# Fitting a nanobody to a PadR family regulator

This site asks a binder to cover exposed tyrosine rings and aliphatic side chains while also satisfying hydroxyls, backbone groups and a cluster of basic residues. The target is a PadR family transcriptional regulator from unclassified Candidatus Micrarchaeota, and the binder is a nanobody.

Target sequence: MKAQESKALRRLKESLTTGNLWLSILTLLKKRDCYAYEISPLIKKQFGFEMNLIMGYLVLYKMEADGLISSYHMERKKYYKIIPFGKKQLENGKKLLTSTAARFG

Starting nanobody: EVKLVESGGGLVQPGGSLRLSCAASGSISRFIIMGWYRQTPGKQRDLVADILGQSITRYGDSVKGRFTISRDNTKNTVYLQMNSLKPEDTAVYYCYGLRLDDELYWGQGTQVTVSS

This is the structural model for those sequences.
């Protein structure tokens, strides 16, 4: 299978997927609370890219520290939940992407 | 079965220091995150500090600059160096660990008392 994309386009794709994983994670968490291990397959199913599990833990860790999500402990798992600031930031991110794309004509 | 075993708690004067340790025992496993919560009577557990891998750390606001978390990944052990202790640091300190498969483990807790 040959790659028909430039290095520049590949970098853009990476920036919009693994480079800004918080967008995909918040989109999943809008649907329901999740624990980290189940997020990787959900990202693959819904967004079509692979999430490294260690990177997923790192991003979730930072997202909680930044106030985009909260967590709670239920039995033997740590669940993550999107909270109001996170919902607002997701909507702002979507608007930024949309308006930016429009500027390219 | 994996168990977390805390040690290092005790009685200390204000301004003093303690070092808590927590080691995994039982079945061999590796934790992606290890850390500490604390609880006073009638309150929920509050994050003190945790560490992802060996270097990415998070601290509760009231302990930043005074407490230092570190871990030895070869032994699944986490340490909490507590300096400049204050009476409000008095609590039961619980070790916790989160495995890569999202299994969450808690220790039974160790008492830290800061009092004259």
């Amino acid at each position: 299978m040959k790659a028909q994309e430039s290095k520049a386009l590949r970098r853009l794709k990476e920036s919009l997927t693994t480079g800004n994983l918080w967008l995909s994670i918040l989109t999943l968490l809008k649907k329901r609370d999740c624990y980290a291990y189940e997020i990787s397959p959900l990202i693959k199913k819904q967004f079509g890219f692979e999430m490294n599990l260690i990177m997923g833990y790192l991003v979730l860790y930072k997202m909680e520290a930044d106030g985009l999500i909260s967590s709670y402990h239920m039995e033997r798992k740590k669940y993550y939940k999107i909270i109001p600031f996170g919902k607002k930031q997701l909507e702002n991110g979507k608007k930024l992407l949309t308006s930016t794309a429009a500027r390219f004509g | 079965e994996v168990k977390l075993v805390e040690s290092g708690g005790g009685l200390v004067q204000p301004g003093g220091s303690l070092r808590l340790s927590c080691a995994a025992s039982g079945s061999i496993s590796r934790f992606i995150i290890m850390g500490w919560y604390r609880q006073t009577p009638g309150k929920q557990r509050d994050l003190v500090a945790d560490i992802l891998g060996q270097s990415i750390t998070r601290y509760g606001d009231s302990v930043k600059g005074r407490f230092t978390i570190s871990r030895d990944n070869t032994k699944n052990t986490v340490y909490l160096q507590m300096n400049s202790l204050k009476p409000e640091d008095t609590a039961v300190y619980y070790c916790y660990g989160l495995r890569l498969d999202d299994e969450l483990y808690w220790g039974q807790g160790t008492q830290v008392t800061v009092s004259s």

Every structure and binding outcome here is computed, not measured. Numbering is sequential along each chain and follows no antibody scheme. Each variant is made from and compared with the parent, the best design so far.

## 1. L98R

Binder Leu98, in CDR3, rests against target Tyr57 and Lys78. With arginine here, predicted binding is reduced, and the parent stays. No reliable pose emerges, so contacts cannot explain the loss, though a positive charge beside Lys78 may be unfavorable.

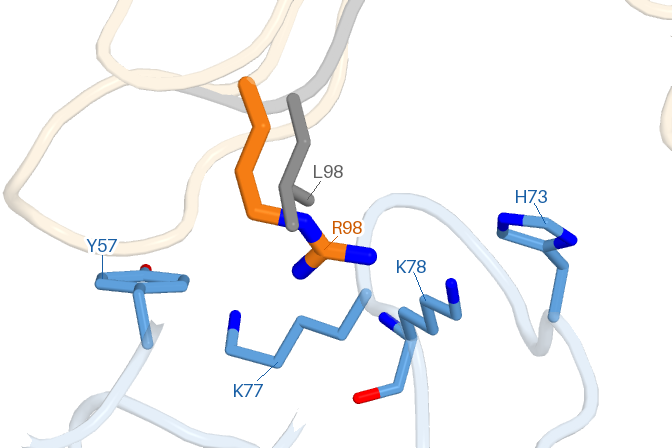
L98R near target Tyr57, His73, Lys77 and Lys78, with the old side chain gray, the new one orange and target residues blue. These views use one predicted model apiece and draw its polar contacts as dashes; the text follows the consensus of the predictions, so the two can differ.

## 2. L52F

In CDR2, binder Leu52 lies against target Tyr57 and Tyr61. The phenylalanine variant ranks far higher and becomes the parent. The ring keeps both tyrosines and adds target Leu58, while binder Arg58 gains packing on target Glu64 and Ala65. A broader nonpolar side chain probably covers this helix better, outweighing a lost hydrogen bond from the binder's Arg99 backbone to target Tyr57.

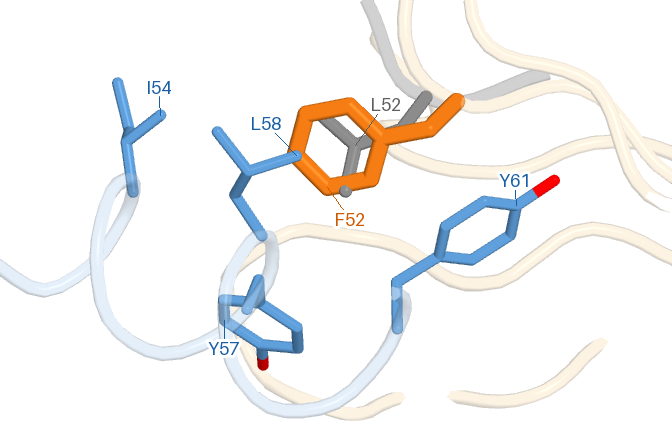
L52F beside target Tyr57, Leu58 and Tyr61.

## 3. I32T, F52Y, L104A

Binder Ile32, in CDR1, touches target Tyr57; binder Phe52 covers the helix; and CDR3 Leu104 meets target His73, Arg76 and Lys77. The modelled interface deteriorates sharply, and all three replacements are dropped.

Binder Thr32 still touches target Tyr57, and the new tyrosine hydrogen-bonds to the target's Ile54 backbone. Binder Ala104 keeps a backbone bond with target Arg76 but loses the leucine's packing. Reduced nonpolar coverage may be responsible, but no single replacement can be blamed.

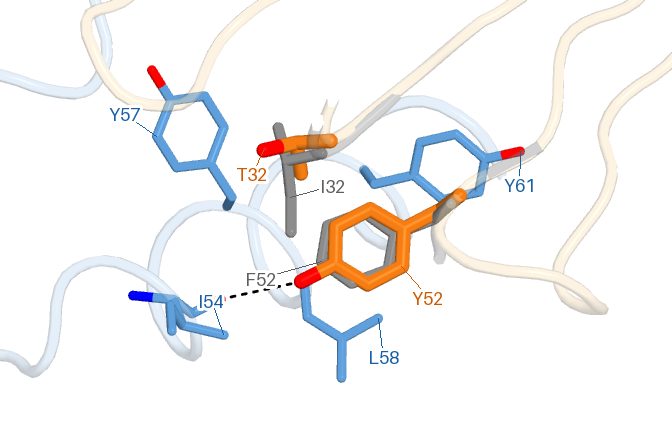
F52Y and I32T with target Ile54, Tyr57, Leu58 and Tyr61.

## 4. L104T

Besides packing against target His73, Arg76 and Lys77, binder Leu104 pairs its backbone with that of target Arg76. Threonine leaves predicted binding essentially unchanged and is not adopted. It keeps the pairing and adds a side-chain hydrogen bond to the same backbone, which may offset its lost contact with target His73.

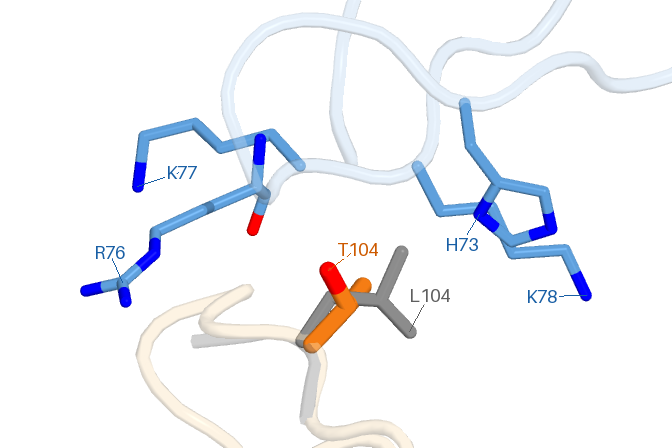
L104T beside target His73, Arg76, Lys77 and Lys78.

## 5. D102S

Binder Asp102, in CDR3, sits against target Tyr35, Ala36, Tyr37 and Tyr57, hydrogen-bonding to Tyr57 and the Ala36 and Tyr37 backbones. Predicted affinity is higher with serine, which is carried forward.

Serine retains the bonds to target Tyr37 and Tyr57 and touches target Tyr35 and Lys77. The binder's Arg99 backbone also regains its bond to target Tyr57. A small neutral hydroxyl plausibly costs less to bury here than a carboxylate.

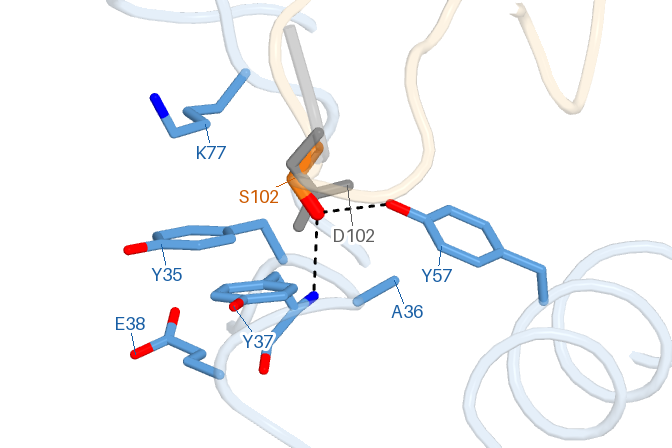
D102S among target Tyr35, Ala36, Tyr37, Tyr57 and Lys77.

## 6. M34V, F52L, S102D

Binder Met34, in CDR1, makes no lasting target contact, whereas Phe52 covers the helix and Ser102 bonds to target Tyr37 and Tyr57. This variant ranks far lower and is discarded. Binder Leu52 reaches target Leu58 and Tyr61 but not Tyr57, and the aspartate returns beside target Ala36. Undoing two earlier gains is the likely cost.

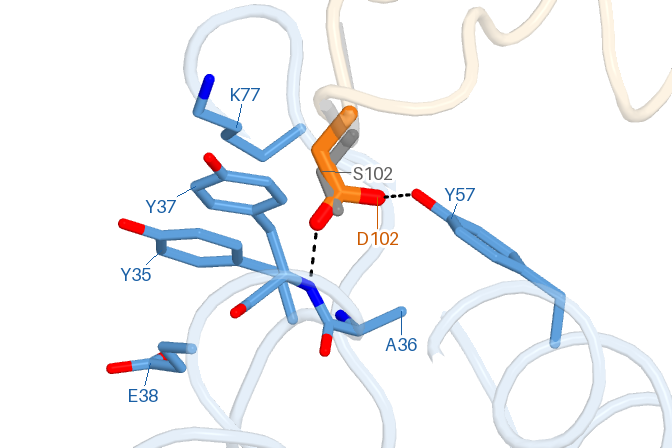
S102D with target Tyr35, Ala36, Tyr37 and Tyr57.

## 7. D101R

CDR3 Asp101 leans on target Tyr37. Reversing its charge makes little difference to predicted binding, so the parent stands. Arginine touches the same ring, suggesting that this contact needs no particular charge. Binder Glu103 loses its salt bridge to target Arg76 without an evident net penalty.

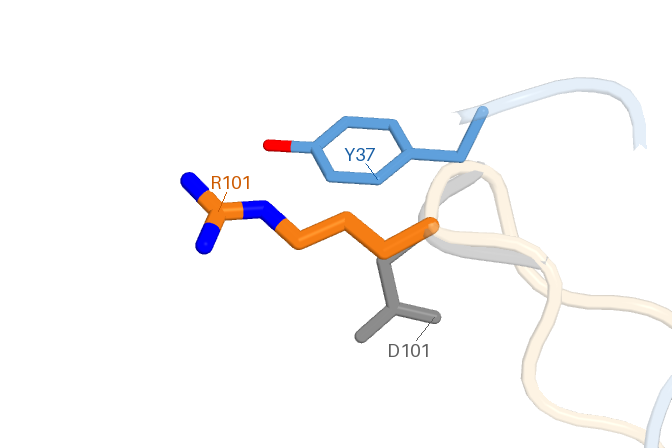
D101R beside target Tyr37.

## 8. I32V, F52D, R99N

All three binder residues contact target Tyr57: Ile32 and Phe52 by packing, Arg99 through its backbone. Predicted binding is greatly reduced, and the parent is retained. The complex is too uncertain for new contacts to be read. A carboxylate on the nonpolar helix face is a plausible cause, although its effect is not isolated.

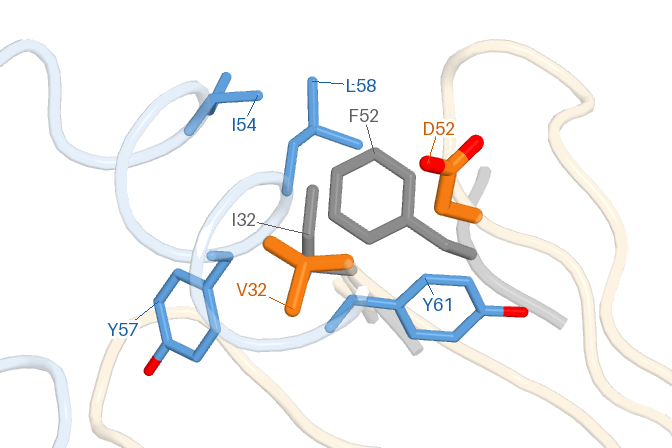
F52D and I32V near target Ile54, Tyr57, Leu58 and Tyr61.

## 9. F52Y, I56F, R99S

CDR2 residues Phe52 and Ile56 both touch target Tyr61, and the binder's Arg99 backbone bonds to target Tyr57. The variant ranks about level with the parent and is not kept.

Binder Tyr52 preserves the ring's packing and bonds to the target's Ile54 backbone. The new phenylalanine extends to target Leu58 and Lys62, and the serine keeps the backbone bond. Tyrosine at 52 is tolerated in this combination, which hints that I32T or L104A contributes to the loss in variant 3.

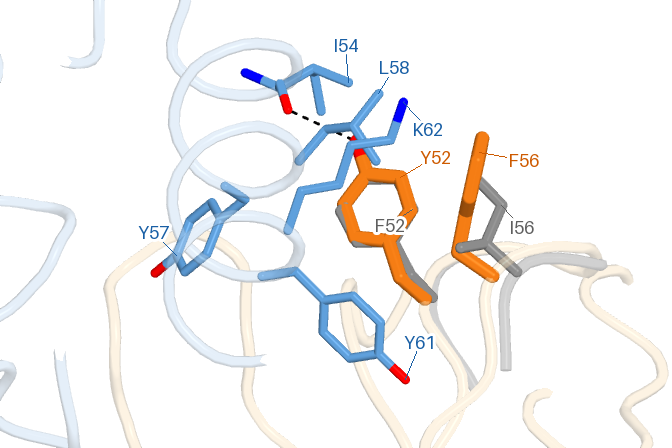
F52Y and I56F with target Ile54, Tyr57, Leu58, Tyr61 and Lys62.

## 10. E103D

Binder Glu103, in CDR3, forms salt bridges with target Arg76 and Lys77. Predicted affinity is about the same with aspartate, and glutamate stays. The shorter acid reaches only Lys77, so the second bridge appears to add little.

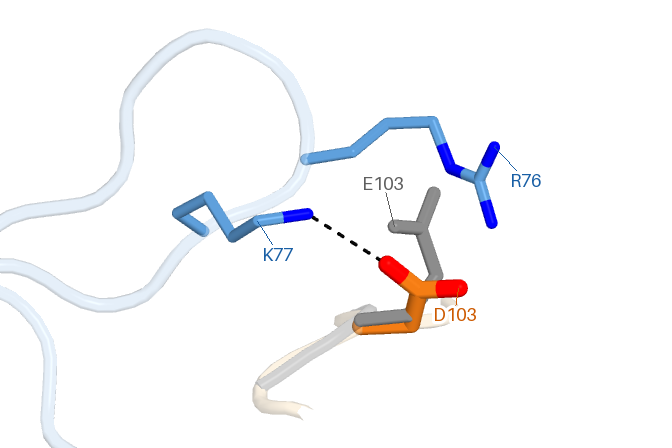
E103D beside target Arg76 and Lys77.

## 11. L98F

Phenylalanine replaces binder Leu98, which contacts target Tyr57 and Lys78. The modelled interface deteriorates markedly, and leucine remains. The ring keeps both partners, but neighboring CDR3 contacts shift. Some are gained, while binder Arg99 loses its bond to target Tyr57 and the loop loses packing on target Tyr35 and Tyr37. The extra bulk may push the loop out of place.

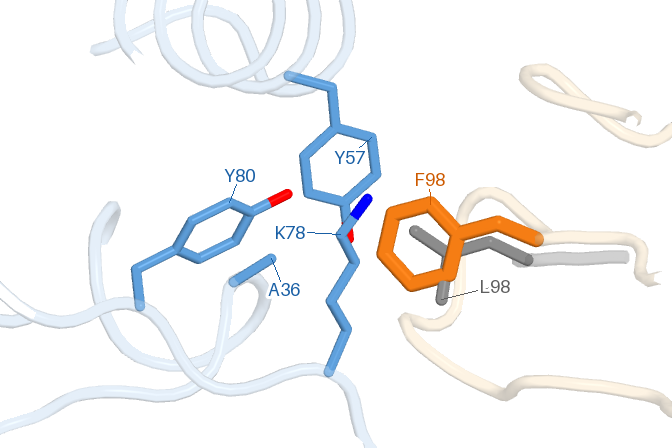
L98F among target Ala36, Tyr57, Lys78 and Tyr80.

## 12. F52L, I56V, S102D

Binder Phe52 and Ile56 share target Tyr61, while binder Ser102 bonds to target Tyr37 and Tyr57. Predicted affinity is far lower, and nothing is carried forward. The smaller CDR2 side chains keep the same partners, but binder Asp102 lacks the serine's backbone bond to target Tyr57. The two reversions shared with variant 6 are again the likeliest cause.

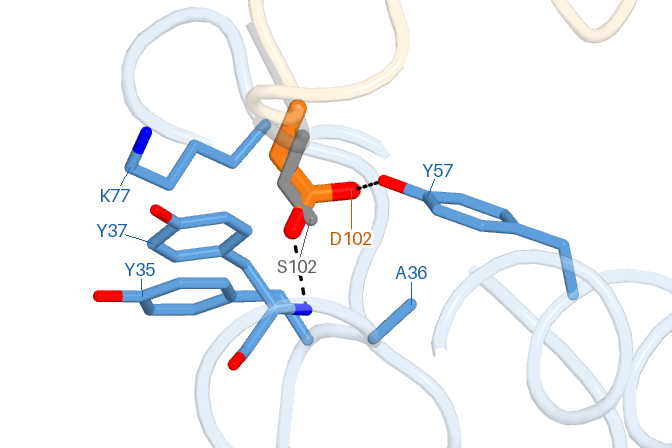
S102D near target Tyr35, Ala36, Tyr37, Tyr57 and Lys77.

## 13. D50N

CDR2 Asp50 packs against target Tyr61 and hydrogen-bonds to it through both backbone and side chain. The neutral amide ranks lower, so aspartate is retained. Asparagine keeps all these contacts, but binder Arg58 no longer lies against target Tyr61. The acid's charge may help to position that arginine or to balance the nearby target Lys78.

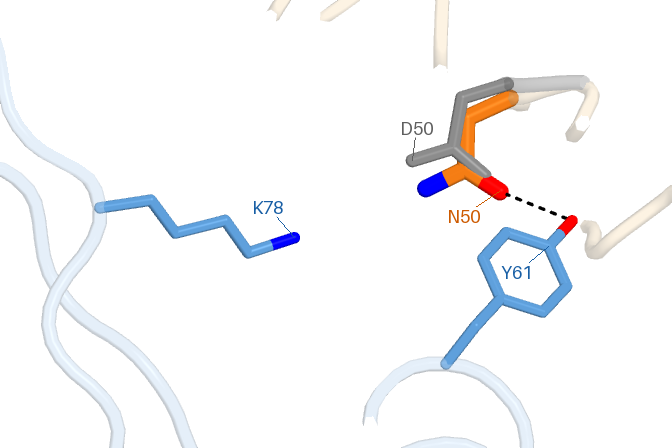
D50N with target Tyr61 and Lys78.

## 14. R99D, D101R, L104T

Within CDR3, Arg99 bonds through its backbone to target Tyr57, Asp101 touches target Tyr37, and Leu104 meets target His73, Arg76 and Lys77. The modelled interface improves, and this variant becomes the parent.

Binder Asp99 and Arg101 keep their predecessors' contacts. The threonine gives up target His73 but adds a bond to the target's Arg76 backbone and packing on Lys78. Elsewhere, binder Tyr96 meets target His73, binder Leu100 reaches target Ile54, and binder Ser102 bonds to the target's Ala36 backbone. Since D101R and L104T are each neutral alone in earlier parents, the gain may come from R99D or from the combination.

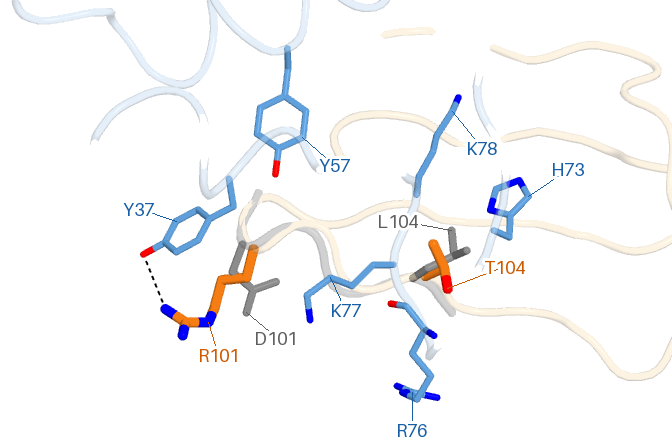
L104T and D101R with target Tyr37, His73, Arg76, Lys77 and Lys78.

## 15. D50F

Binder Asp50, with its two hydrogen bonds to target Tyr61, becomes phenylalanine. Predicted binding falls steeply, and the replacement is dropped. The ring touches Tyr61 but makes neither bond, and the backbones of binder Ile56 and Arg58 lose theirs too. Packing apparently cannot substitute for this polar network.

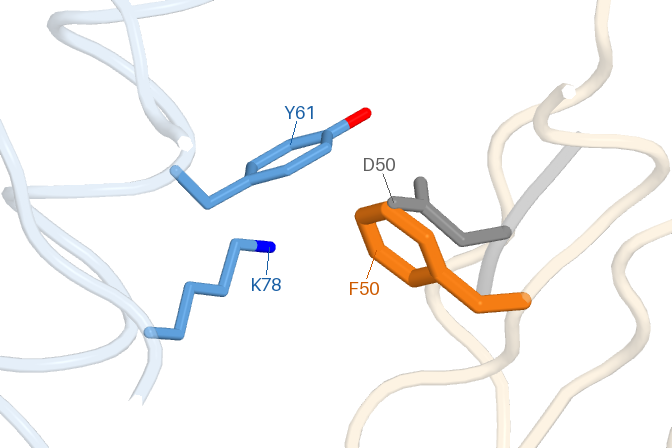
D50F beside target Tyr61 and Lys78.

## 16. M34V

Binder Met34, which has no persistent target partner, is replaced on its own. Predicted binding is effectively unchanged, and the parent stays. Valine makes no lasting contact either, and the result supports attributing the loss in variant 6 to the other two replacements.

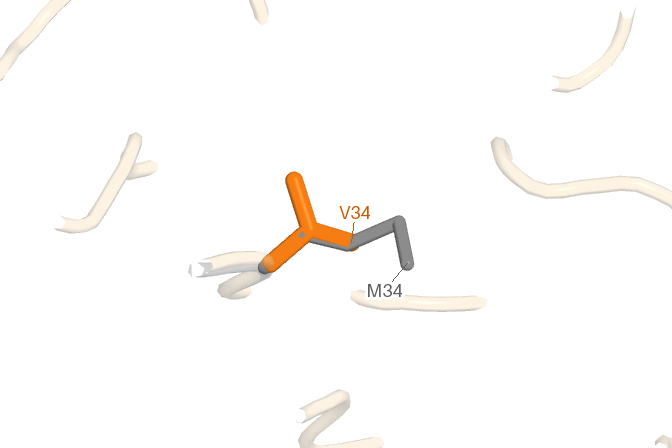
M34V, with no target residue close enough to draw.

## 17. R30I

CDR1 Arg30 has no stable contact with the target. The isoleucine variant ranks alongside the parent and is not adopted. It also finds no partner, consistent with a position outside the interface.

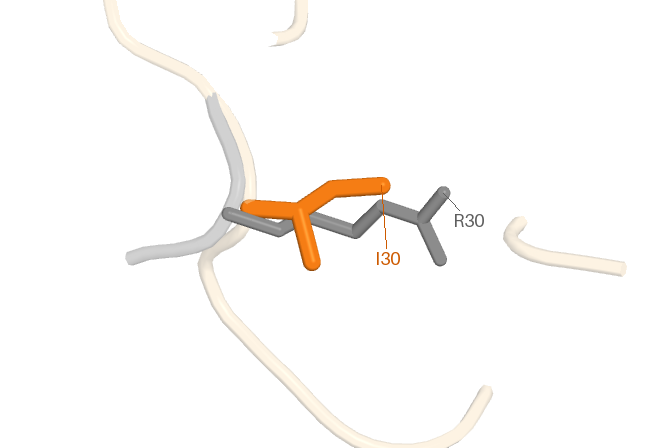
R30I, with no target residue within drawing range.

## The resulting design

Variant 14 is the best overall. It carries L52F, R99D, D101R, D102S and L104T, ranks far higher than the starting nanobody, and has a confidently predicted interface.

Final nanobody: EVKLVESGGGLVQPGGSLRLSCAASGSISRFIIMGWYRQTPGKQRDLVADIFGQSITRYGDSVKGRFTISRDNTKNTVYLQMNSLKPEDTAVYYCYGLDLRSETYWGQGTQVTVSS

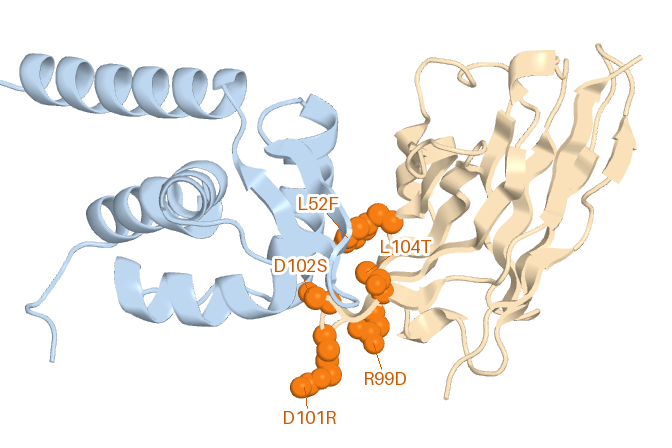
The final complex, with the target pale blue, the binder pale orange and side chains that differ from the start as orange spheres.

## What this target wants

The predictions favor a binder built around target Tyr57 and Tyr61. On the binder, that means an aromatic ring at 52 to cover the helix, aspartate at 50 to hydrogen-bond with target Tyr61, and a moderately sized nonpolar residue, leucine, at 98. Farther along CDR3, they favor a small neutral hydroxyl at 102 and backbone pairing between position 104 and target Arg76, for which leucine or threonine serves. Binder Asp99, Arg101 and Thr104 are favored as a set. Either acid suits binder position 103, and the single replacements at 30 and 34 matter little.

The predictions argue against arginine or phenylalanine at binder position 98, asparagine or phenylalanine at 50, giving up the ring at 52, and returning aspartate to 102.